# Mutating a nanobody against a Helicobacter dihydroneopterin aldolase/epimerase domain protein

The target was a dihydroneopterin aldolase/epimerase domain-containing protein from an unclassified Helicobacter, possibly just one domain of it: MQSLTLIIENFELEAIIGILDFERKIPQKILLEGVFTYDYHDKDFIDYIRVKNLIKELLETKQYGLIEEALLDIIKHLKQNFNPITSISLTLKKPQITNDCIVGVKVNKTF

The starting binder was a nanobody (VHH) of 113 residues: DVQLVESGGGLVQPGGSLRLSCAASESISNWVAAAWYRQGPGEQRELVAVIYGNGGLWYADSVKGRFTISRDNAKNMVYLLMSNLRPEDTAVYYCNRGTEDPWGQGTQVTVSS

The two are predicted to dock like this:
């Protein structure tokens, strides 16, 4: 049994996210980065396309408010669907809302 | 408290143009977004156009191609250039920083022959 790490970088999508009035009405561009540590056993691997698609589906359908709420819900669903995952580091950024920086939130969770 | 003053409305014929202005009492440089809303007679206020902090743009389908939002951070001004106006564009127009408050008095736009 080996501990391996799945990496997702520069994952761009559009989603309803944020608590401001316009954020509830129009999708905005978001950037995600994720690192997913898992136990590898007998060629049972984590399908990174399935991980990416689950994250995409949740963000496109749930219309989260706070980034913190989105991250916590996403990691819950990821653990439920990918039991070998032992830790998740996930970052969500909102690149459009400032002209001089990019802001976001990161969660780190060990199971 | 932030004060917003809209101006530039008026009576115009169909197909005409108007340029709305919004003066803010604070620096708008750090606004995450600037927006124009409108409220027609007996209608709820609806979002018309947004310009994000990074300059990204959004328009409602009903005005896309006819309206242009812009902002001038140095002058603390937000603009809405309206072209090819239609009777259904008749409304009070409000600028906003994308929040529930504050709101100004708005500026009336009436498109009528």
């Amino acid at each position: 049994m080996q501990s391996l790490t799945l990496i997702i970088e520069n994952f761009e999508l559009e989603a309803i996210i944020g608590i401001l009035d316009f954020e509830r009405k129009i999708p905005q561009k978001i950037l995600l980065e994720g690192v997913f540590t898992y136990d590898y056993h007998d060629k049972d691997f984590i399908d990174y396309i399935r991980v990416k698609n689950l994250i995409k589906e949740l963000l496109e359908t749930k219309q989260y408010g706070l980034i913190e709420e989105a991250l916590l819900d996403i990691i819950k669903h990821l653990k439920q669907n990918f039991n070998p995952i032992t830790s998740i580091s996930l970052t969500l950024k909102k690149p459009q809302i400032t002209n001089d920086c990019i802001v976001g939130v990161k969660v780190n969770k060990t199971f | 408290d932030v004060q917003l003053v809209e101006s530039g409305g008026g009576l115009v014929q169909p197909g005409g143009s108007l340029r709305l202005s919004c003066a803010a009492s604070e620096s708008i440089s750090n606004w995450v977004a600037a927006a124009w809303y409108r409220q027609g007679p007996g209608e709820q206020r609806e979002l018309v156009a947004v310009i994000y902090g990074n300059g990204g743009l959004w328009y409602a389908d009903s005005v896309k191609g006819r309206f242009t939002i812009s902002r001038d951070n140095a002058k603390n001004m937000v603009y809405l250039l309206m072209s090819n106006l239609r009777p259904e564009d008749t409304a009070v127009y409000y600028c906003n920083r994308g929040t529930e408050d504050p709101w100004g008095q708005g500026t009336q736009v009436t498109v009528s022959s």

The site had two parts. One was a largely helical stretch of the target, where hydrophobic Phe22 and Ile26 lay among charged Asp21, Glu23 and Lys25. The other was a loop carrying Gln96 and Ile97. Residues are numbered sequentially along each chain, not by an antibody scheme.

In the starting model, the binder surrounded target Phe22 with Val32 and Ala33 from CDR1 and Val50 and Tyr52 from CDR2. Its Val50 and Trp58 rested on Ile26, while Gly53 and Asn54 made backbone hydrogen bonds with Gln96. Framework Tyr37 and CDR3 Gly98 hydrogen-bonded to target Asp21, and framework Leu47 lay against Lys25.

All structures here were predicted, and every verdict on binding comes from scoring their interfaces, not from an experiment. Each mutation was made on the best design so far and compared with it.

## Trial 1: G56V

Replacing the binder's Gly56 with valine was predicted to be harmful. This CDR2 glycine had no consistent contact with the target, and the valine variant could not be placed on the target with confidence. A branched side chain adds bulk and restricts the backbone, but the contacts did not reveal whether either mattered. The starting design was retained.

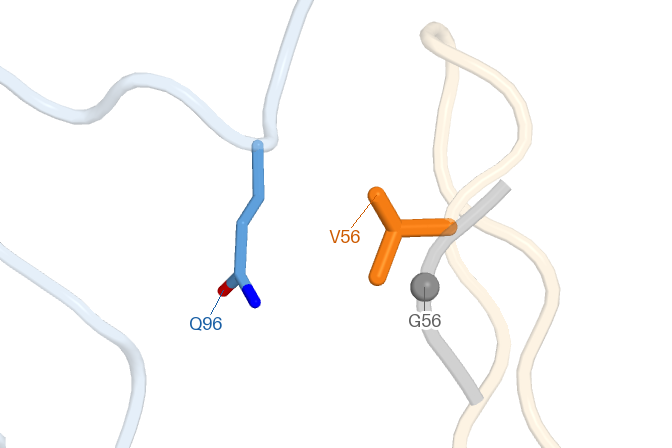
G56V is shown near target Gln96, with the old side chain in gray, the new one in orange and target residues in blue, as in all the close-ups. Dashes in these pictures mark polar contacts in a single prediction; the description keeps to bonds found in a majority of the models.

## Trial 2: Y52W

With tryptophan in place of CDR2 Tyr52, predicted binding was much stronger. The tyrosine had packed against target Phe22 and Gln96. Tryptophan kept both and also reached Glu23, Ile26, Gln28 and Ile97. Its broad double ring probably filled more of the space between the helical stretch and the loop, tying the two parts of the site together.

Elsewhere, binder Tyr37 now packed against target Asp21, and binder Glu100 no longer sat close to that aspartate, which may have eased a repulsion between negative charges. Y52W was carried forward.

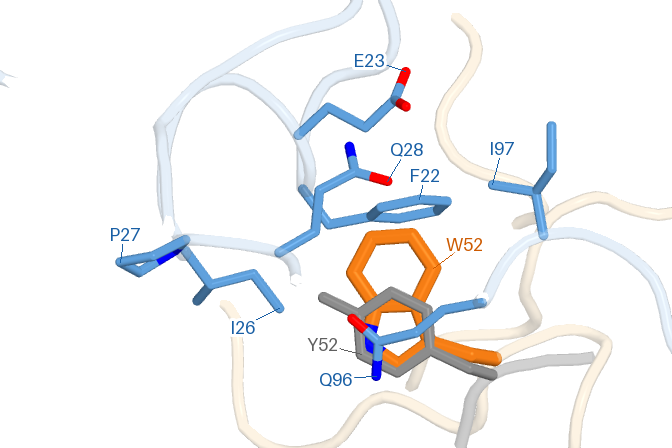
Y52W is shown with target Phe22, Glu23, Ile26, Pro27, Gln28, Gln96 and Ile97.

## Trial 3: T99D

The calculation disfavored aspartate at binder position 99, in CDR3. Both the old threonine and the new aspartate only grazed target Leu20, so the contacts offered little explanation. An added negative charge may have been unwelcome beside a hydrophobic residue and near the target's acidic Asp21. Thr99 stayed.

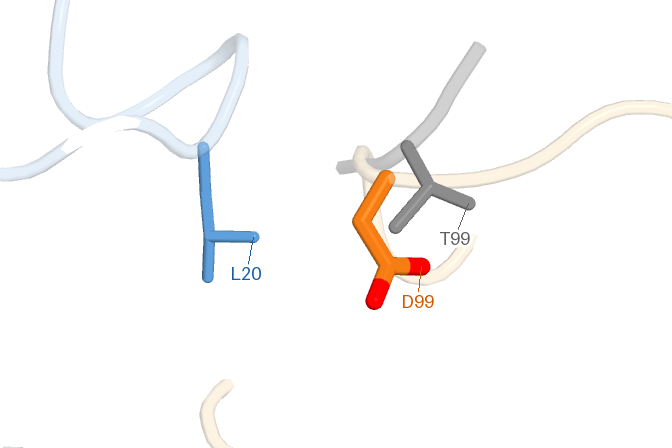
T99D is shown beside target Leu20.

## Trial 4: W58R

Changing CDR2 Trp58 to arginine had a strongly negative predicted effect. The tryptophan had lain against target Ile26, and the arginine variant yielded no reliable binding pose. Arginine is long, but it is flexible and charged, and was probably a poor substitute for a flat ring covering a hydrophobic side chain. The mutation was dropped.

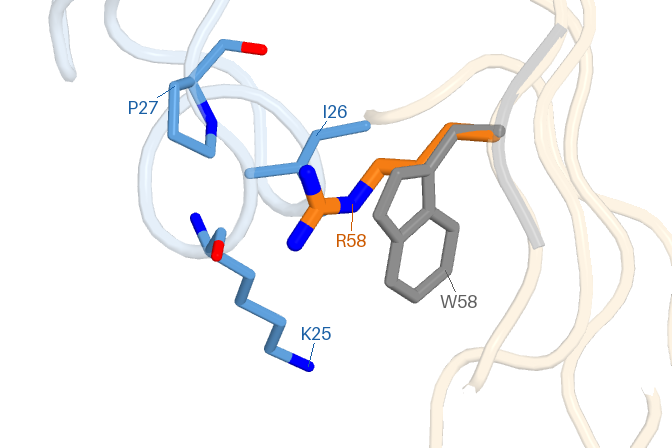
W58R is laid onto the earlier design's pose, with target Lys25, Ile26 and Pro27.

## Trial 5: W52F

Predicted binding was reduced when the binder's Trp52 became phenylalanine. The smaller ring still met target Phe22, Ile26, Gln28 and Gln96, but no longer reached Glu23 or Ile97. Binder Val32 also lost its packing on Leu20, Tyr37 lost its packing on Asp21, and Glu100 moved back near Asp21.

A new backbone hydrogen bond between binder Gly98 and target Phe22 evidently did not make up the difference. Being aromatic seemed insufficient here without the reach of the larger ring, and Trp52 was kept.

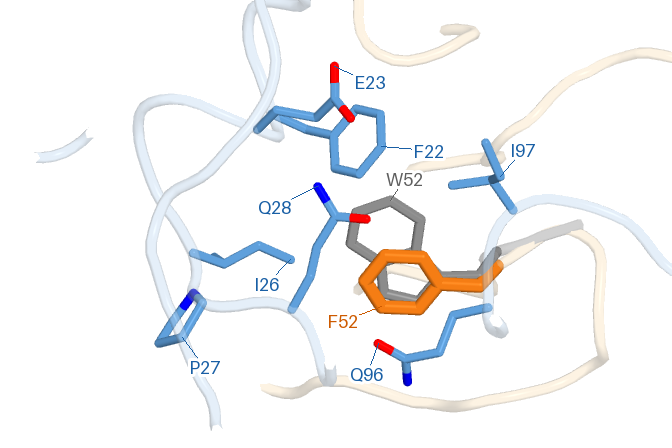
W52F is shown among target Phe22, Glu23, Ile26, Pro27, Gln28, Gln96 and Ile97.

## Trial 6: G56V

Valine at binder position 56, now in the design carrying Trp52, was predicted to be helpful. In this background Gly56 just brushed target Gln96, and valine turned that into proper packing. Glutamine has a polar tip, but its methylene groups offer a surface that a small hydrophobic neighbor can cover.

The same mutation had been disfavored in the first trial, and the two backgrounds differed only at position 52. Trp52 may have settled CDR2 against the target so that valine could make a useful contact. A mutation's predicted effect can therefore depend on its neighbors. The best design so far now carried Y52W and G56V.

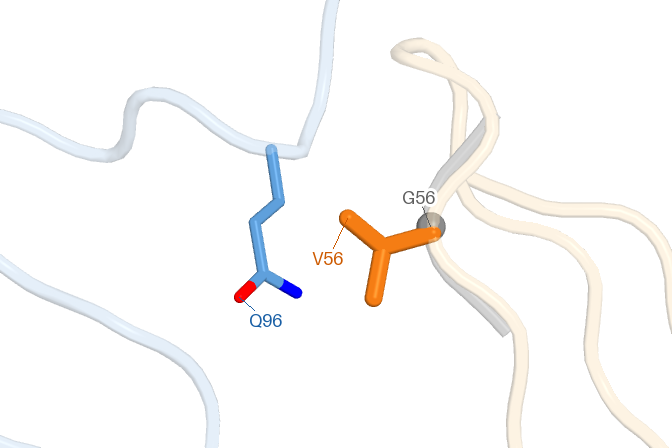
G56V is shown next to target Gln96 in the Trp52 background.

## Trial 7: W52L

Leucine at binder position 52 made predicted binding much weaker. It held on to target Phe22 and Gln96 but gave up Glu23, Ile26, Gln28 and Ile97. The losses spread across the binder: Val32 came away from Leu20, Val50 from Phe22 and Val56 from Gln96, although Leu47 picked up Ile26.

Together with the tyrosine and phenylalanine results, this suggested that the position needed a large, flat side chain, which also helped seat the residues around it. Leucine was not adopted.

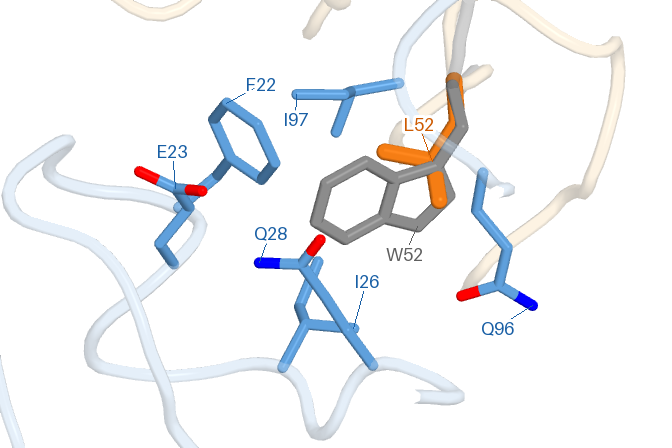
W52L is shown with target Phe22, Glu23, Ile26, Gln28, Gln96 and Ile97.

## Trial 8: N54K

Swapping CDR2 Asn54 for lysine was strongly disfavored by the calculation. Asparagine had packed against target Gln96 and shared a backbone hydrogen bond with it. Lysine did neither, lying against target Asn99 instead. Binder Gly53 lost its own backbone bond to Gln96, and Trp52 lost contact with Glu23 and Gln96.

The long, charged side chain appeared to pull this turn out of register with the target loop, a reminder that backbone hydrogen bonds can depend on the side chains around them. Asn54 remained.

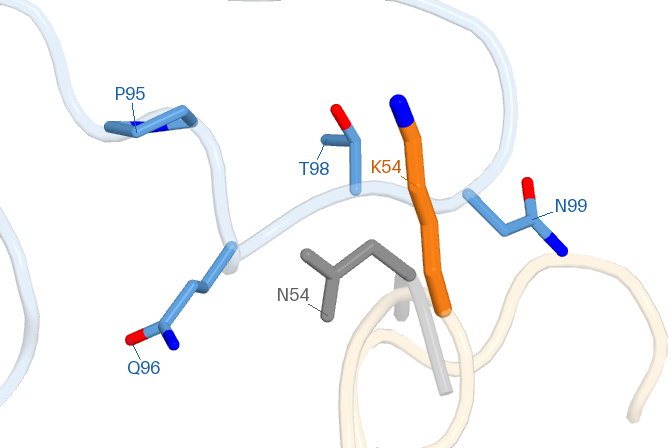
N54K is shown by target Pro95, Gln96, Thr98 and Asn99.

## Trial 9: N54D

The predicted effect of aspartate at the same binder position was negative. Aspartate has nearly the shape of asparagine, and it preserved both the packing and the backbone hydrogen bond with target Gln96, so lost contacts did not explain the result. Partly burying a charge may have carried a cost. With both charges disfavored, the neutral asparagine stayed in place.

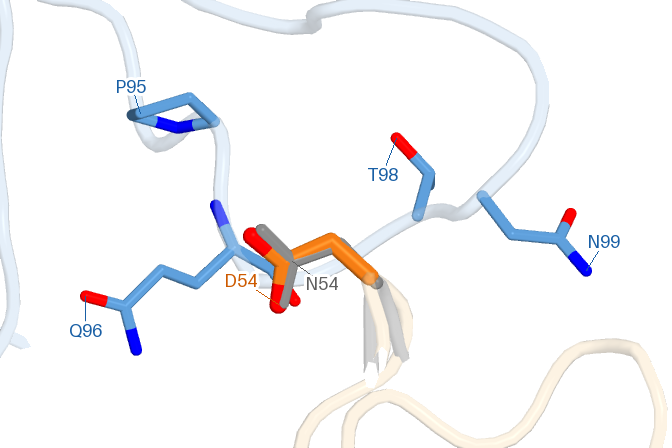
N54D is shown by target Pro95, Gln96, Thr98 and Asn99.

## Trial 10: V56R

Arginine in place of the binder's Val56 was predicted to be very harmful. Valine had fitted against target Gln96, whereas the arginine variant had no dependable pose from which to read contacts. A spot that suited a compact, nonpolar group may have been unable to accommodate a long, charged one. Val56 was retained.

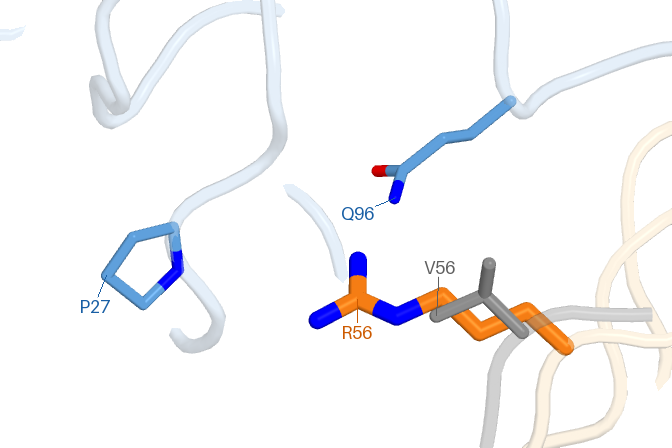
V56R is shown with target Pro27 and Gln96.

## Trial 11: V50A

Trimming CDR2 Val50 to alanine weakened predicted binding. Valine had packed against both Phe22 and Ile26 of the target, while alanine made only a glancing contact with Ile26. The backbone hydrogen bond from binder Gly98 to target Asp21 also disappeared, though binder Ser29 gained a backbone hydrogen bond to Asn99.

Removing two methyl groups probably left a gap in the hydrophobic center of the interface. The design kept its valine.

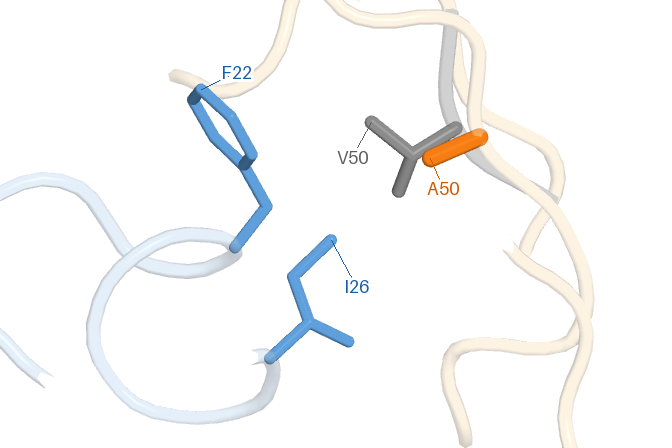
V50A is shown facing target Phe22 and Ile26.

## Trial 12: W58L

Predicted binding was sharply reduced with leucine at binder position 58. Tryptophan had covered target Ile26, and the leucine variant, like the arginine one, could not be docked with confidence. Since leucine is hydrophobic and uncharged, charge alone was unlikely to explain both results. The size and flat shape of the ring seemed to matter, and Trp58 stayed.

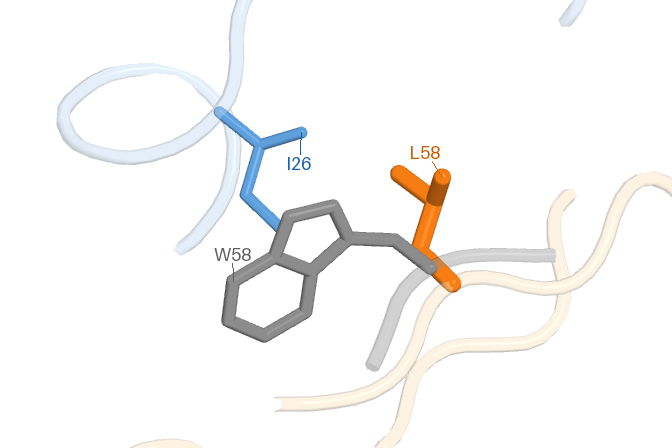
W58L is shown near target Ile26.

## Trial 13: G98R

The calculation strongly disfavored arginine in place of CDR3 Gly98. Glycine had formed a backbone hydrogen bond with target Asp21. Arginine lost that bond and only skimmed Leu20, while neighboring binder Thr99 came to rest against Asp21.

A positive charge near an aspartate might look attractive, but no salt bridge appeared. Glycine's small size and flexibility probably allowed the close backbone approach, and the mutation was discarded.

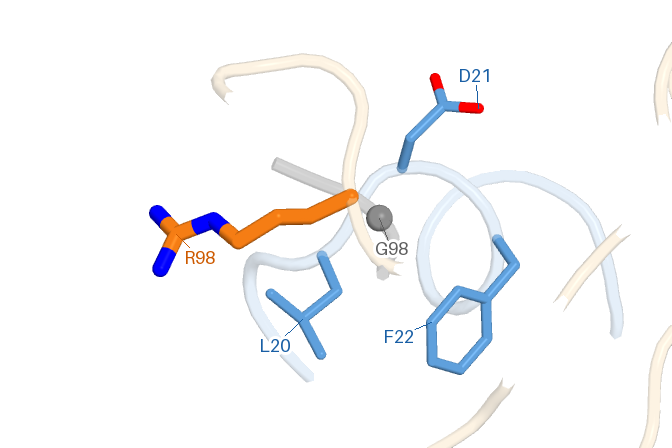
G98R is shown with target Leu20, Asp21 and Phe22.

## Trial 14: A33E

Glutamate at binder position 33, in CDR1, had a large negative effect on predicted binding. Alanine had packed directly against target Phe22, and the glutamate variant gave no trustworthy pose. A larger, charged side chain would probably have crowded the aromatic ring, in a stretch already made acidic by Asp21 and Glu23. Glutamate was not carried forward.

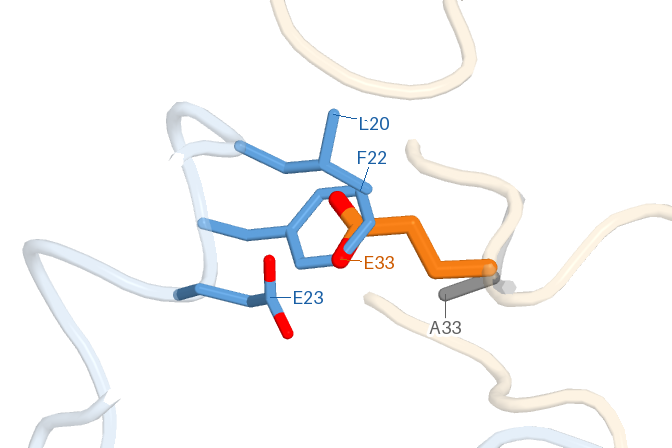
A33E is laid onto the earlier design's pose, with target Leu20, Phe22 and Glu23.

## Trial 15: A33G

Predicted binding improved when the binder's Ala33 became glycine. Alanine's packing against target Phe22 dwindled to a light touch, so added contact was not the explanation. Removing the methyl group may have given Phe22 more room, or let CDR1 relax. Tight space would also fit the glutamate result. A33G joined Y52W and G56V in the best design so far.

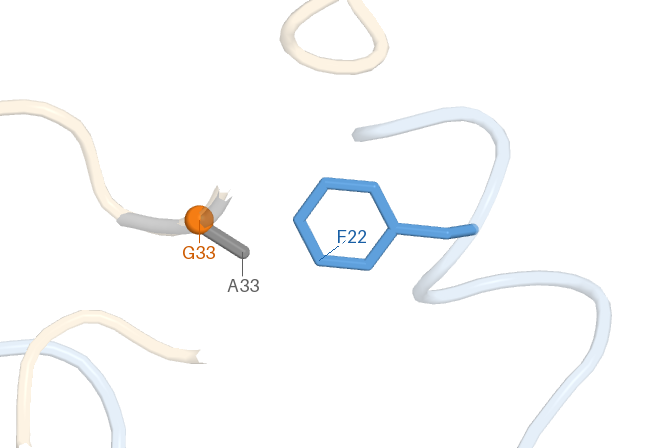
A33G is shown beside target Phe22.

## Trial 16: W31R

Replacing CDR1 Trp31 with arginine was predicted to be strongly harmful. Tryptophan had made only marginal contact with target Ile97, and arginine formed a backbone hydrogen bond with target Asn99, so the contacts did not account for the drop. The ring may have helped shape CDR1 itself. Trp31 was kept.

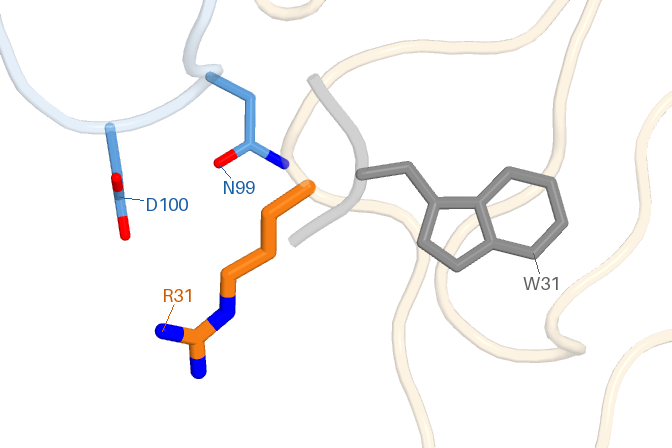
W31R is shown near target Asn99 and Asp100.

## The overall best design

The best design carried A33G, Y52W and G56V. Its interface was modelled with confidence, and its predicted binding was much stronger than that of the starting nanobody.

Its sequence was: DVQLVESGGGLVQPGGSLRLSCAASESISNWVGAAWYRQGPGEQRELVAVIWGNGVLWYADSVKGRFTISRDNAKNMVYLLMSNLRPEDTAVYYCNRGTEDPWGQGTQVTVSS

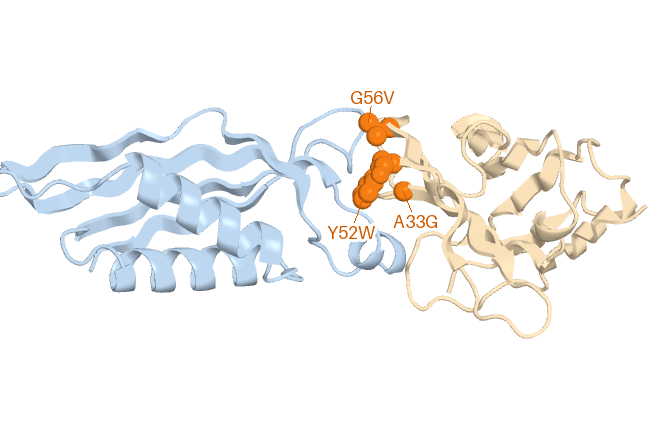
The whole final complex is shown with the target in pale blue, the binder in pale orange and the side chains that differ from the start as orange spheres.

## What this target wants from a binder

The predictions favored an interface led by CDR2 and built around target Phe22, Ile26 and Gln96. Binder position 52 did best with tryptophan, which spanned the helical stretch and the loop. Position 58 also preferred tryptophan, over Ile26, and position 50 preferred valine to alanine against Phe22 and Ile26. Valine at 56 added packing on Gln96, but was favored only with Trp52 present.

Other positions called for small or neutral residues: glycine at 33 beside Phe22, glycine at 98 for the backbone bond to Asp21, and asparagine at 54, which joined Gly53 in bonding to the Gln96 backbone. Binder Val32, Tyr37 and Leu47 completed the interface, though none was varied.

The calculations argued against shrinking the side chains at 50, 52 and 58, and against assuming that a lightly contacting residue such as Trp31 was free to change. Every charged substitution tried, at binder positions 31, 33, 54, 56, 58, 98 and 99, was disfavored. Despite the charges on this site, the predictions favored close-fitting, uncharged side chains and intact backbone hydrogen bonds.